# Minibinder mutations against a PKD domain-containing protein

The target is a PKD domain-containing protein from Bacteroidota.

Target sequence: MPKADFTATLDSSWMKYNFQNLSQQYKFVTWNFGDGTPNASAPSHIYASAGNDTVKLFAFDACGNVDSISKTISVTAPSSIGKTQEIESVRVFPNPSKNGLITIMVNSQKVGSKFSIVNILGAEILRGNCAREETQFDISTLPSGLYFLQLNGKIFKVDLQK

Starting binder: MSPKLKEQMGIVRGLFASAREMMREDEDSDEVAEILKRILKSLIDNYEAYGLSEEEAEELKAFIDEKMEEFERERRRR

This is the structural model for those sequences.
Amino acid sequence: MPKADFTATLDSSWMKYNFQNLSQQYKFVTWNFGDGTPNASAPSHIYASAGNDTVKLFAFDACGNVDSISKTISVTAPSSIGKTQEIESVRVFPNPSKNGLITIMVNSQKVGSKFSIVNILGAEILRGNCAREETQFDISTLPSGLYFLQLNGKIFKVDLQK
Amino acid sequence: MSPKLKEQMGIVRGLFASAREMMREDEDSDEVAEILKRILKSLIDNYEAYGLSEEEAEELKAFIDEKMEEFERERRRR
């Protein structure tokens, strides 16, 4: 019979929690992060909203037996987010960028996502992929101006102000 | 969609994500798929224990079938 267990640690900078799976006698685990995002296998998650969320871990063995455990966590907003705005599960920052370094943060289910950067005319300037939940890339060789990052059907404005 | 059905669909998504991750880590693809199918069958067979109606169980099964078809196409291409 599987035994579900985990720990949770807040990453104070980015509304992100890191989880350590402590389950025993299992083959598969899945996570429910309490914010309506899909369950995932990866041990961390970026929250869009501050507040309390209930995290539930499900542990399954090879026979289909399951055990689960729930723990409530407190998600705090970075001090620079002053008012009630919902933070997307994909974050692109800083915006504007002063030095050309851009960070893309995605939740664990979006790791491996491909992105492209286009100019205001729609021409592709650069493409890459989110190799991990937090991926940094350098666009300092591009002229200052407005660009658009495309990822998973979403578009993010990127303002380069060197 | 009911809270119980939403929870079960989330579990199904997580199970497929876990299986894909295990296969990236050089786990035996046939063994991972076999265990995944067994777990998914258990969710359907025990739908009443999870608080689902028969209609909701049919919705869950259709969702599982769709995701399994996608998963098997990906597995064959690898």

All structures and effects reported here are computed predictions, not measurements.

## E21N + I35R

Binder E21, on helix 1, hydrogen-bonds to target S41, while I35, on helix 2, rests against target K27, F28 and A62. E21N + I35R is predicted to reduce binding sharply. No reliable complex emerges. A charged arginine may suit the surface around target F28 poorly, but the two mutations are not separated.

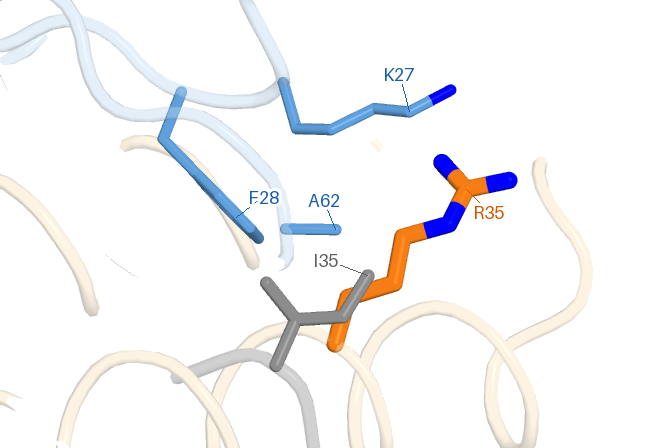
I35R, with the old side chain in gray, the new in orange, and target K27, F28 and A62 in blue. In every panel, a dashed line is a polar contact in that particular model; the text follows the consensus of the predictions, so the two can differ.

## R38Q + L43V

Binder R38 hydrogen-bonds to the backbone of target A62 and lies against C63; binder L43 grazes target F60. If tested, R38Q + L43V should come out behind the running best, still the starting design. Q38 only brushes target A62, and V43 makes no lasting contact. Either shortened side chain could be responsible.

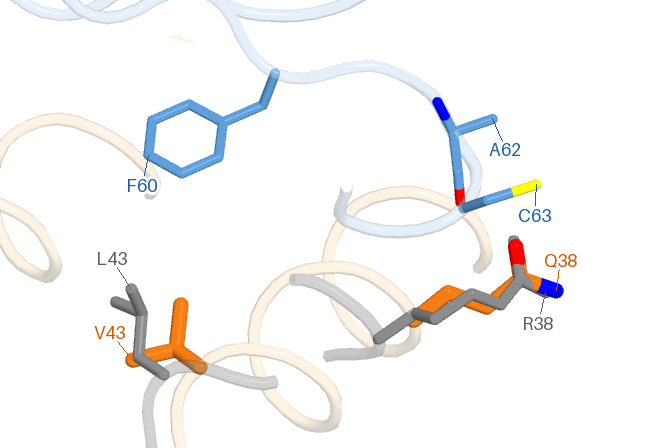
R38Q + L43V beside target F60, A62 and C63.

## S18D

Binder S18 meets target F28 and hydrogen-bonds to the V29 backbone. The S18D form is predicted to grip the target more tightly and becomes the running best. D18 keeps both interactions and adds packing against target S41, which may outweigh the contact lost between binder L15 and target T30.

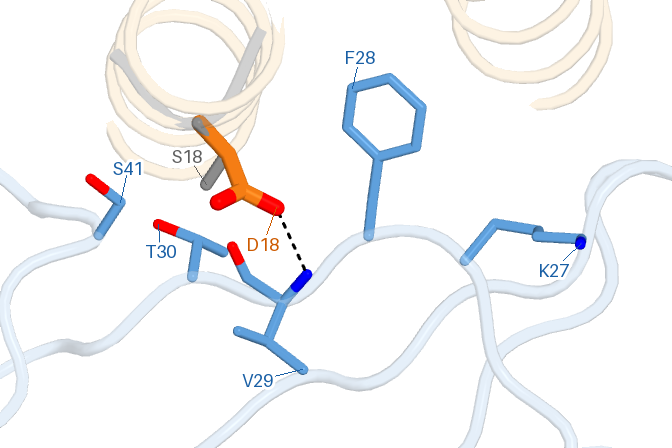
S18D among target F28, V29, T30 and S41.

## A17L + I35L

Binder A17 skims target S41, and I35 contacts target K27, F28 and A62. After A17L + I35L, the binder is expected to hold on far more loosely than the running best. It has no dependable placement. Both variants altering I35 fare badly, hinting that isoleucine's shape matters, though neither isolates it.

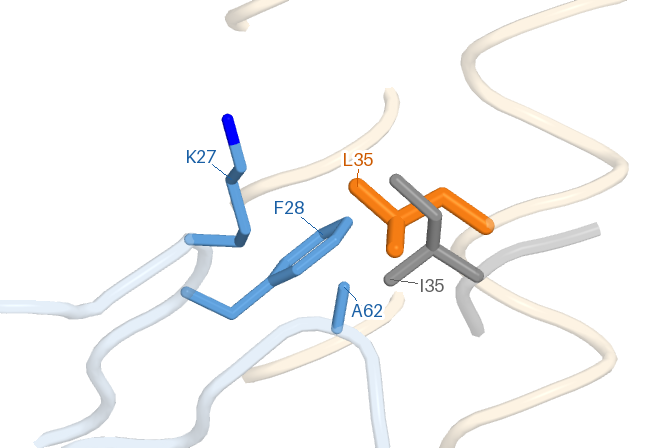
I35L beside target K27, F28 and A62.

## I39F

Binder I39, on helix 2, sits against target F28 and F60. The prediction for I39F is a large loss of binding. No convincing complex forms, probably because a bulky ring cannot fit where isoleucine meets the target's two phenylalanines.

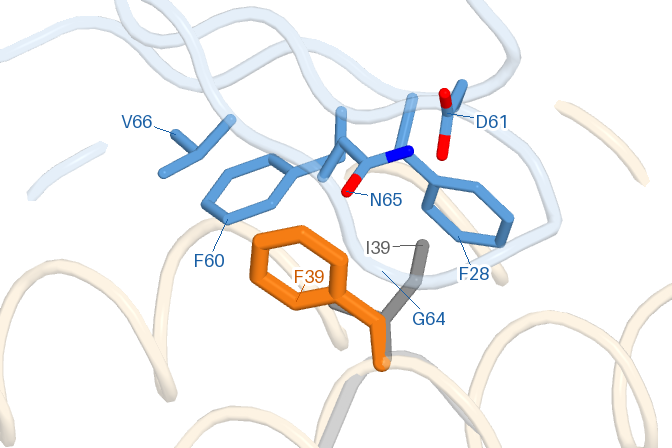
I39F, overlaid on the earlier design's pose, near target F28, F60, G64 and V66.

## A17D + D18Y

Binder A17 lightly touches target S41; D18 contacts target F28 and S41 and hydrogen-bonds to the V29 backbone. A17D + D18Y should come out ahead of the running best, and both mutations are carried forward. Y18 trades the hydrogen bond for packing across target F28, V29 and S41, while D17 grazes target N39, A40 and S41. Binder R38 leaves target C63, and binder R24 nears the like-charged target R132. The ring's broad surface plausibly outweighs these costs, although D17 may contribute.

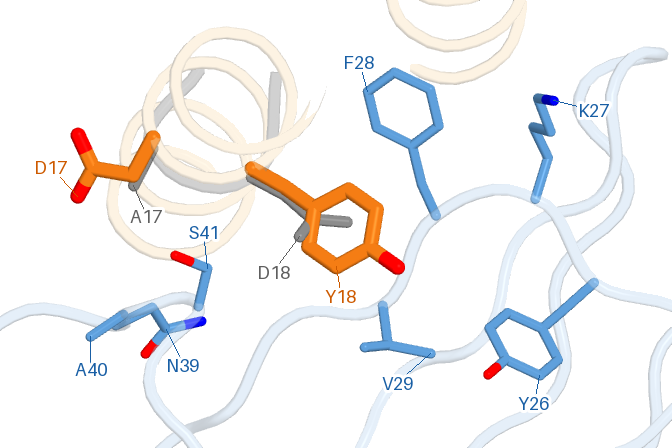
A17D + D18Y near target F28, V29, N39, A40 and S41.

## G10N + S42N

The backbone of binder G10 hydrogen-bonds to target N39, while S42 rests on target G64 and bonds to its backbone. The G10N + S42N form is modelled as gripping about as tightly as the running best, and is not kept. N10 lies against target P38 and N39, N42 adds a bond to the target C63 backbone, and binder R38 regains C63. Binder E7 loses target F58, perhaps offsetting these gains.

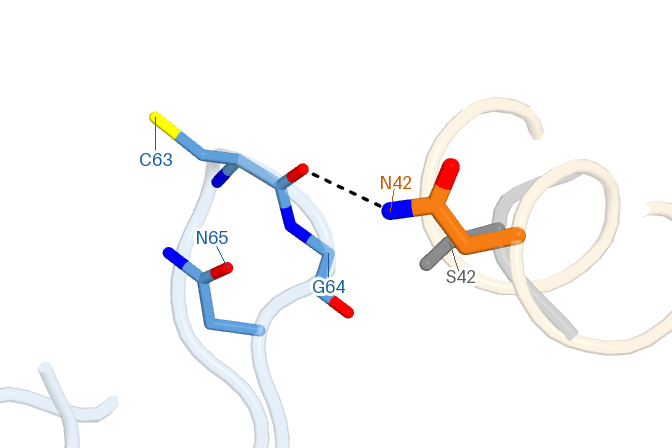
S42N beside target C63, G64 and N65.

## S42H

Binder S42, with its packing and backbone hydrogen bond at target G64, now changes alone. After S42H, the predicted hold is looser than that of the running best. H42 retains both interactions and binder I39 also reaches target G64, so the contacts do not explain the decline.

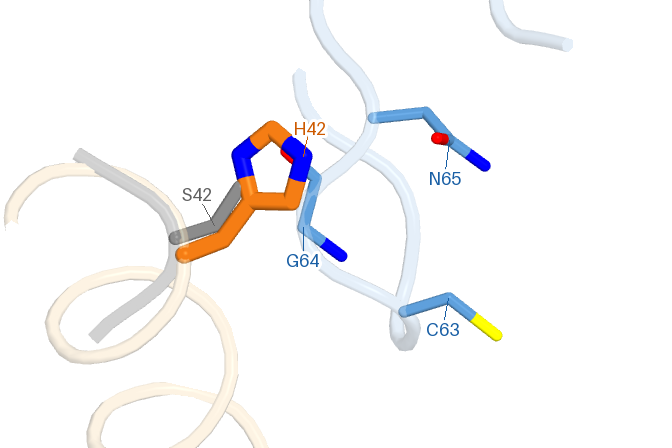
S42H beside target C63, G64 and N65.

## G14F + M22K

Binder G14 just reaches target T30, N39 and S41, and M22 leans on target F28. G14F + M22K is predicted to reduce binding greatly. The binder cannot be placed reliably. A ring replacing glycine may obstruct the close approach of helix 1, though this pair alone cannot show that.

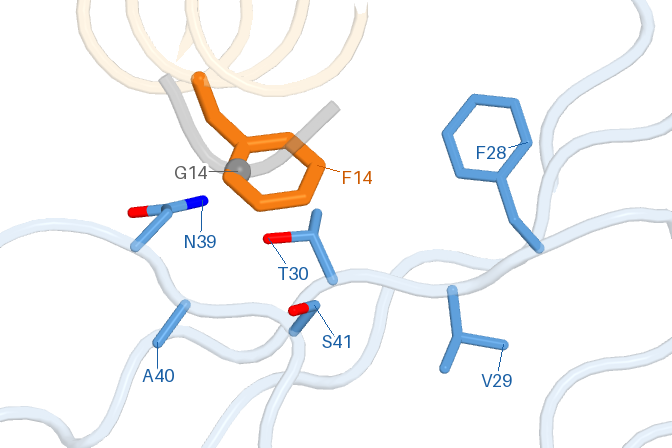
G14F facing target F28, T30, N39 and S41.

## R13Y

Binder R13 makes only glancing contact with target P38. If tested, R13Y should finish level with the running best, which stays unchanged. Y13 settles against the proline, a common partner for aromatic rings, but this loop contact apparently adds little.

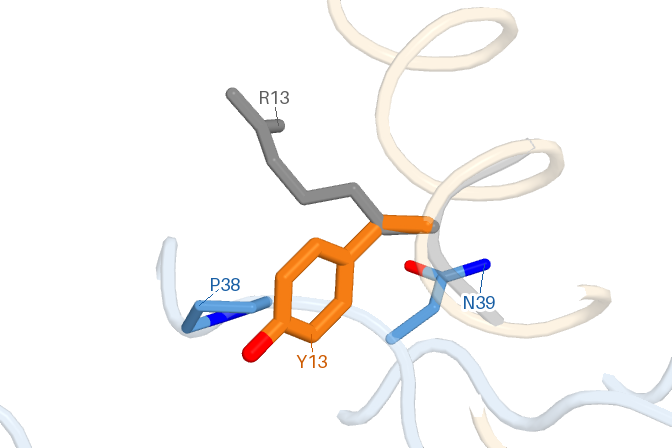
R13Y beside target P38 and N39.

## Y18E + M22A

Binder Y18 covers target F28, V29 and S41, and M22 also meets that phenylalanine. The Y18E + M22A form is expected to grip less tightly. E18 loses target S41, A22 scarcely reaches target F28, and binder L36 loses F28 altogether. Thinner nonpolar coverage likely costs more than is gained by separating binder R24 from target R132.

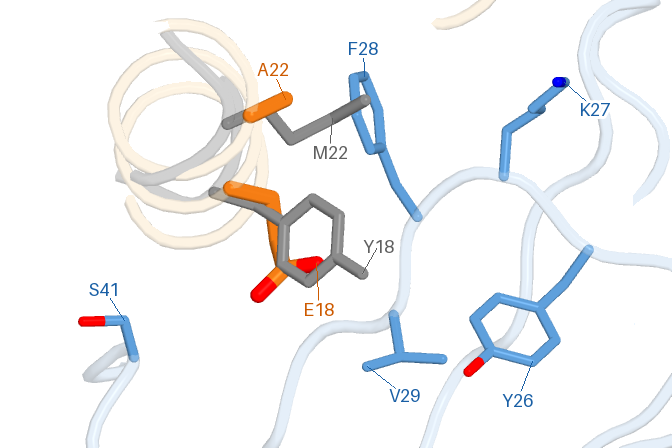
Y18E + M22A around target K27, F28, V29 and S41.

## I11E + L36M + Y50H

Binder I11 lies against target F58 and F60, L36 meets target F28, and Y50 brushes target V66. After I11E + L36M + Y50H, the computed hold is far looser than that of the running best. The bound arrangement is uncertain. Burying a carboxylate against two phenylalanines is a likely penalty, though I11E is not isolated.

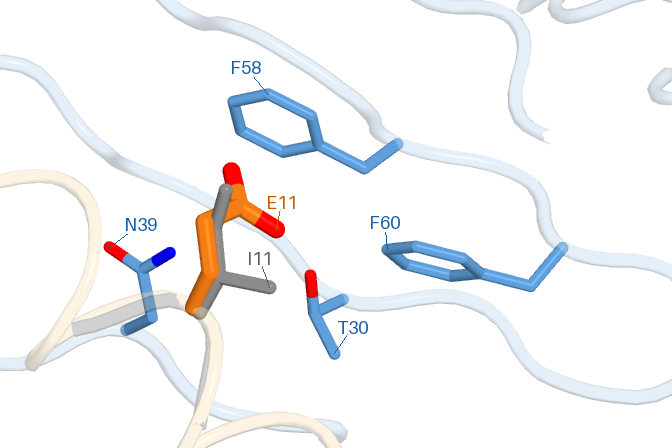
I11E, overlaid on the earlier design's pose, near target T30, N39, F58 and F60.

## Y18F + I35P + L36R

Binder Y18, I35 and L36 all contact target F28. Y18F + I35P + L36R is predicted to weaken binding severely. No trustworthy complex results. Proline may distort helix 2, and arginine brings charge to a nonpolar cluster; the effect of removing tyrosine's hydroxyl cannot be separated from these.

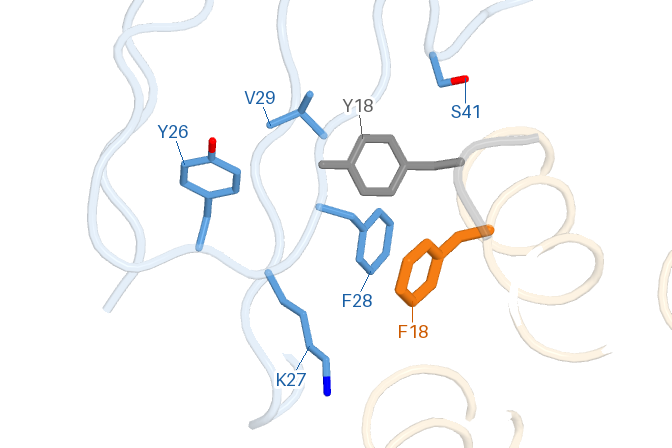
Y18F near target K27, F28, V29 and S41.

## E7D + Y18F + A19F

Binder E7 forms a salt bridge with target K56 and rests on F58, while binder Y18 and A19 meet target F28. E7D + Y18F + A19F should fall far behind the running best. No clear binding mode emerges. Crowding at binder position 19 is plausible, but the other mutations may contribute.

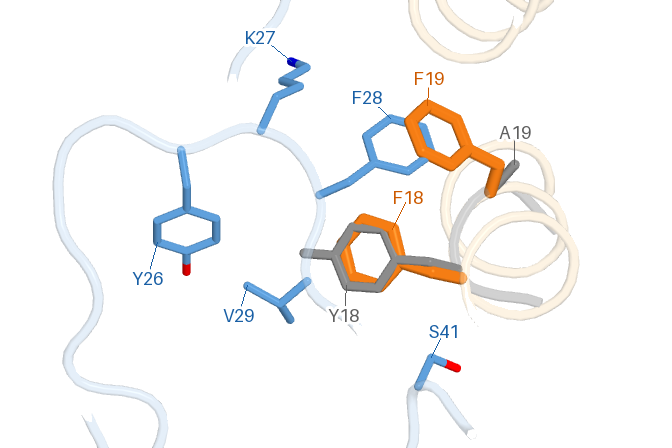
Y18F + A19F, overlaid on the earlier design's pose, near target K27, F28, V29 and S41.

## R13Y + R38A + Y50K

Binder R13 grazes target P38, R38 hydrogen-bonds to the target A62 backbone, and Y50 skims target V66. The R13Y + R38A + Y50K form is predicted to grip more tightly and becomes the running best. Y13 lies against target P38, A38 gives up the hydrogen bond and brushes target A62 and G64, and K50 only skims target V66. Because R13Y alone is neutral, the gain probably involves R38A, Y50K or the combination; the contacts do not explain it.

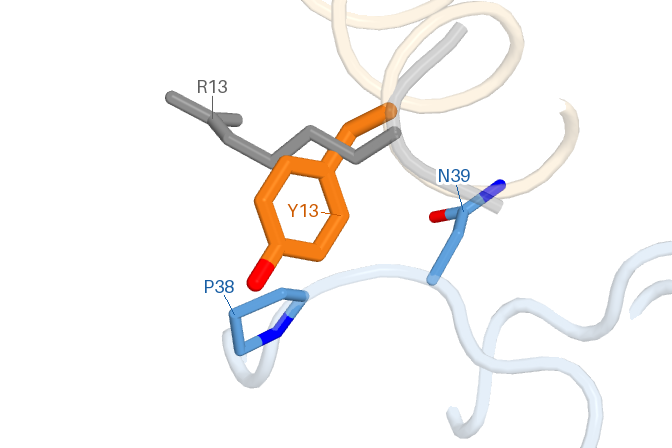
R13Y with target P38 and N39.

## K6R + M22K

Binder K6 has no persistent target contact, whereas M22 rests on target F28. After K6R + M22K, the binder is expected to hold on about as tightly as the running best, which is retained. Neither new residue steadily engages the target, but binder Y18 gains a possibly compensating hydrogen bond to the target K27 backbone. This tolerance points toward G14F as the problem in G14F + M22K, although the backgrounds differ.

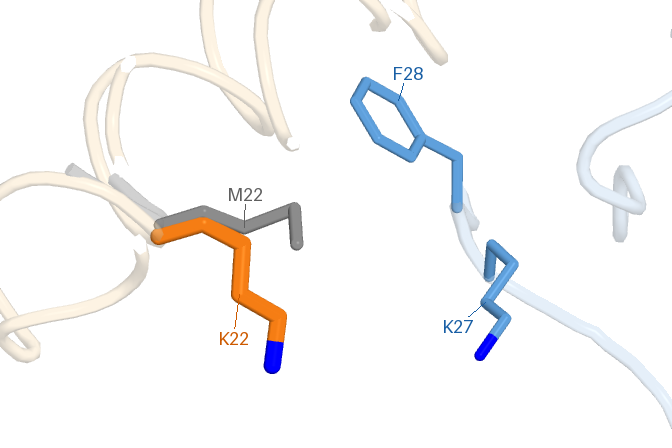
M22K beside target K27 and F28.

## E7D + L15T + V32L

Binder E7 engages target K56 and F58, L15 spans target F28 and F60, and V32 grazes target F28. The prediction for E7D + L15T + V32L is much weaker binding. D7 keeps the salt bridge but loses target F58, T15 makes only faint contacts, and L32 makes no stable ones. Binder M22 also leaves target F28. Reduced packing on the three phenylalanines is the likely cause, with no single mutation isolated.

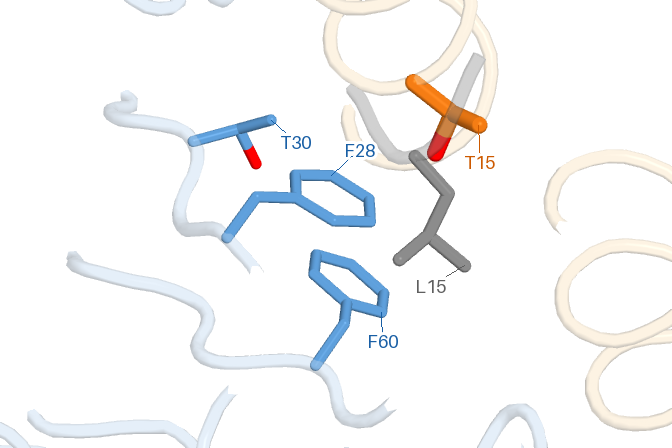
L15T near target F28, T30 and F60.

## The resulting design

The best design overall carries R13Y + A17D + S18Y + R38A + Y50K and is predicted to bind far better than the start. In its modelled complex, binder D17 hydrogen-bonds to both the backbone and side chain of target S41.

Final binder: MSPKLKEQMGIVYGLFDYAREMMREDEDSDEVAEILKAILKSLIDNYEAKGLSEEEAEELKAFIDEKMEEFERERRRR

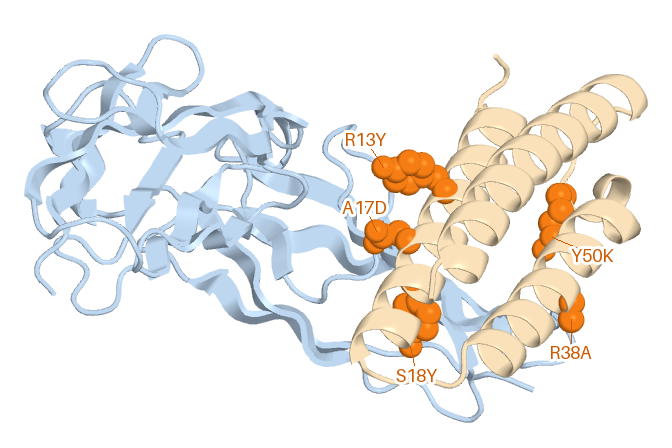
The final complex, with the target pale blue, the binder pale orange and side chains that differ from the start as orange spheres.

## What the predictions favor

The predictions favor a closely fitted nonpolar surface over target F28, F58 and F60. Binder I11, L15, A19, I35, L36 and I39 supply it, flanked by E7 pairing with target K56 and a small polar residue at position 42 bonding to the target G64 backbone. Tyrosine at binder position 18, together with aspartate at 17, extends the interface across target V29 and S41. Binder positions 13 and 22 appear more permissive, and arginine at 38 is dispensable.

Single mutations argue against phenylalanine at binder position 39 and histidine at 42. Combined mutations suggest, less directly, avoiding bulk at 14 and 19, charge at 11 and 36, a short polar residue at 15, and replacement of I35. Added contacts at the rim do not by themselves ensure stronger predicted binding.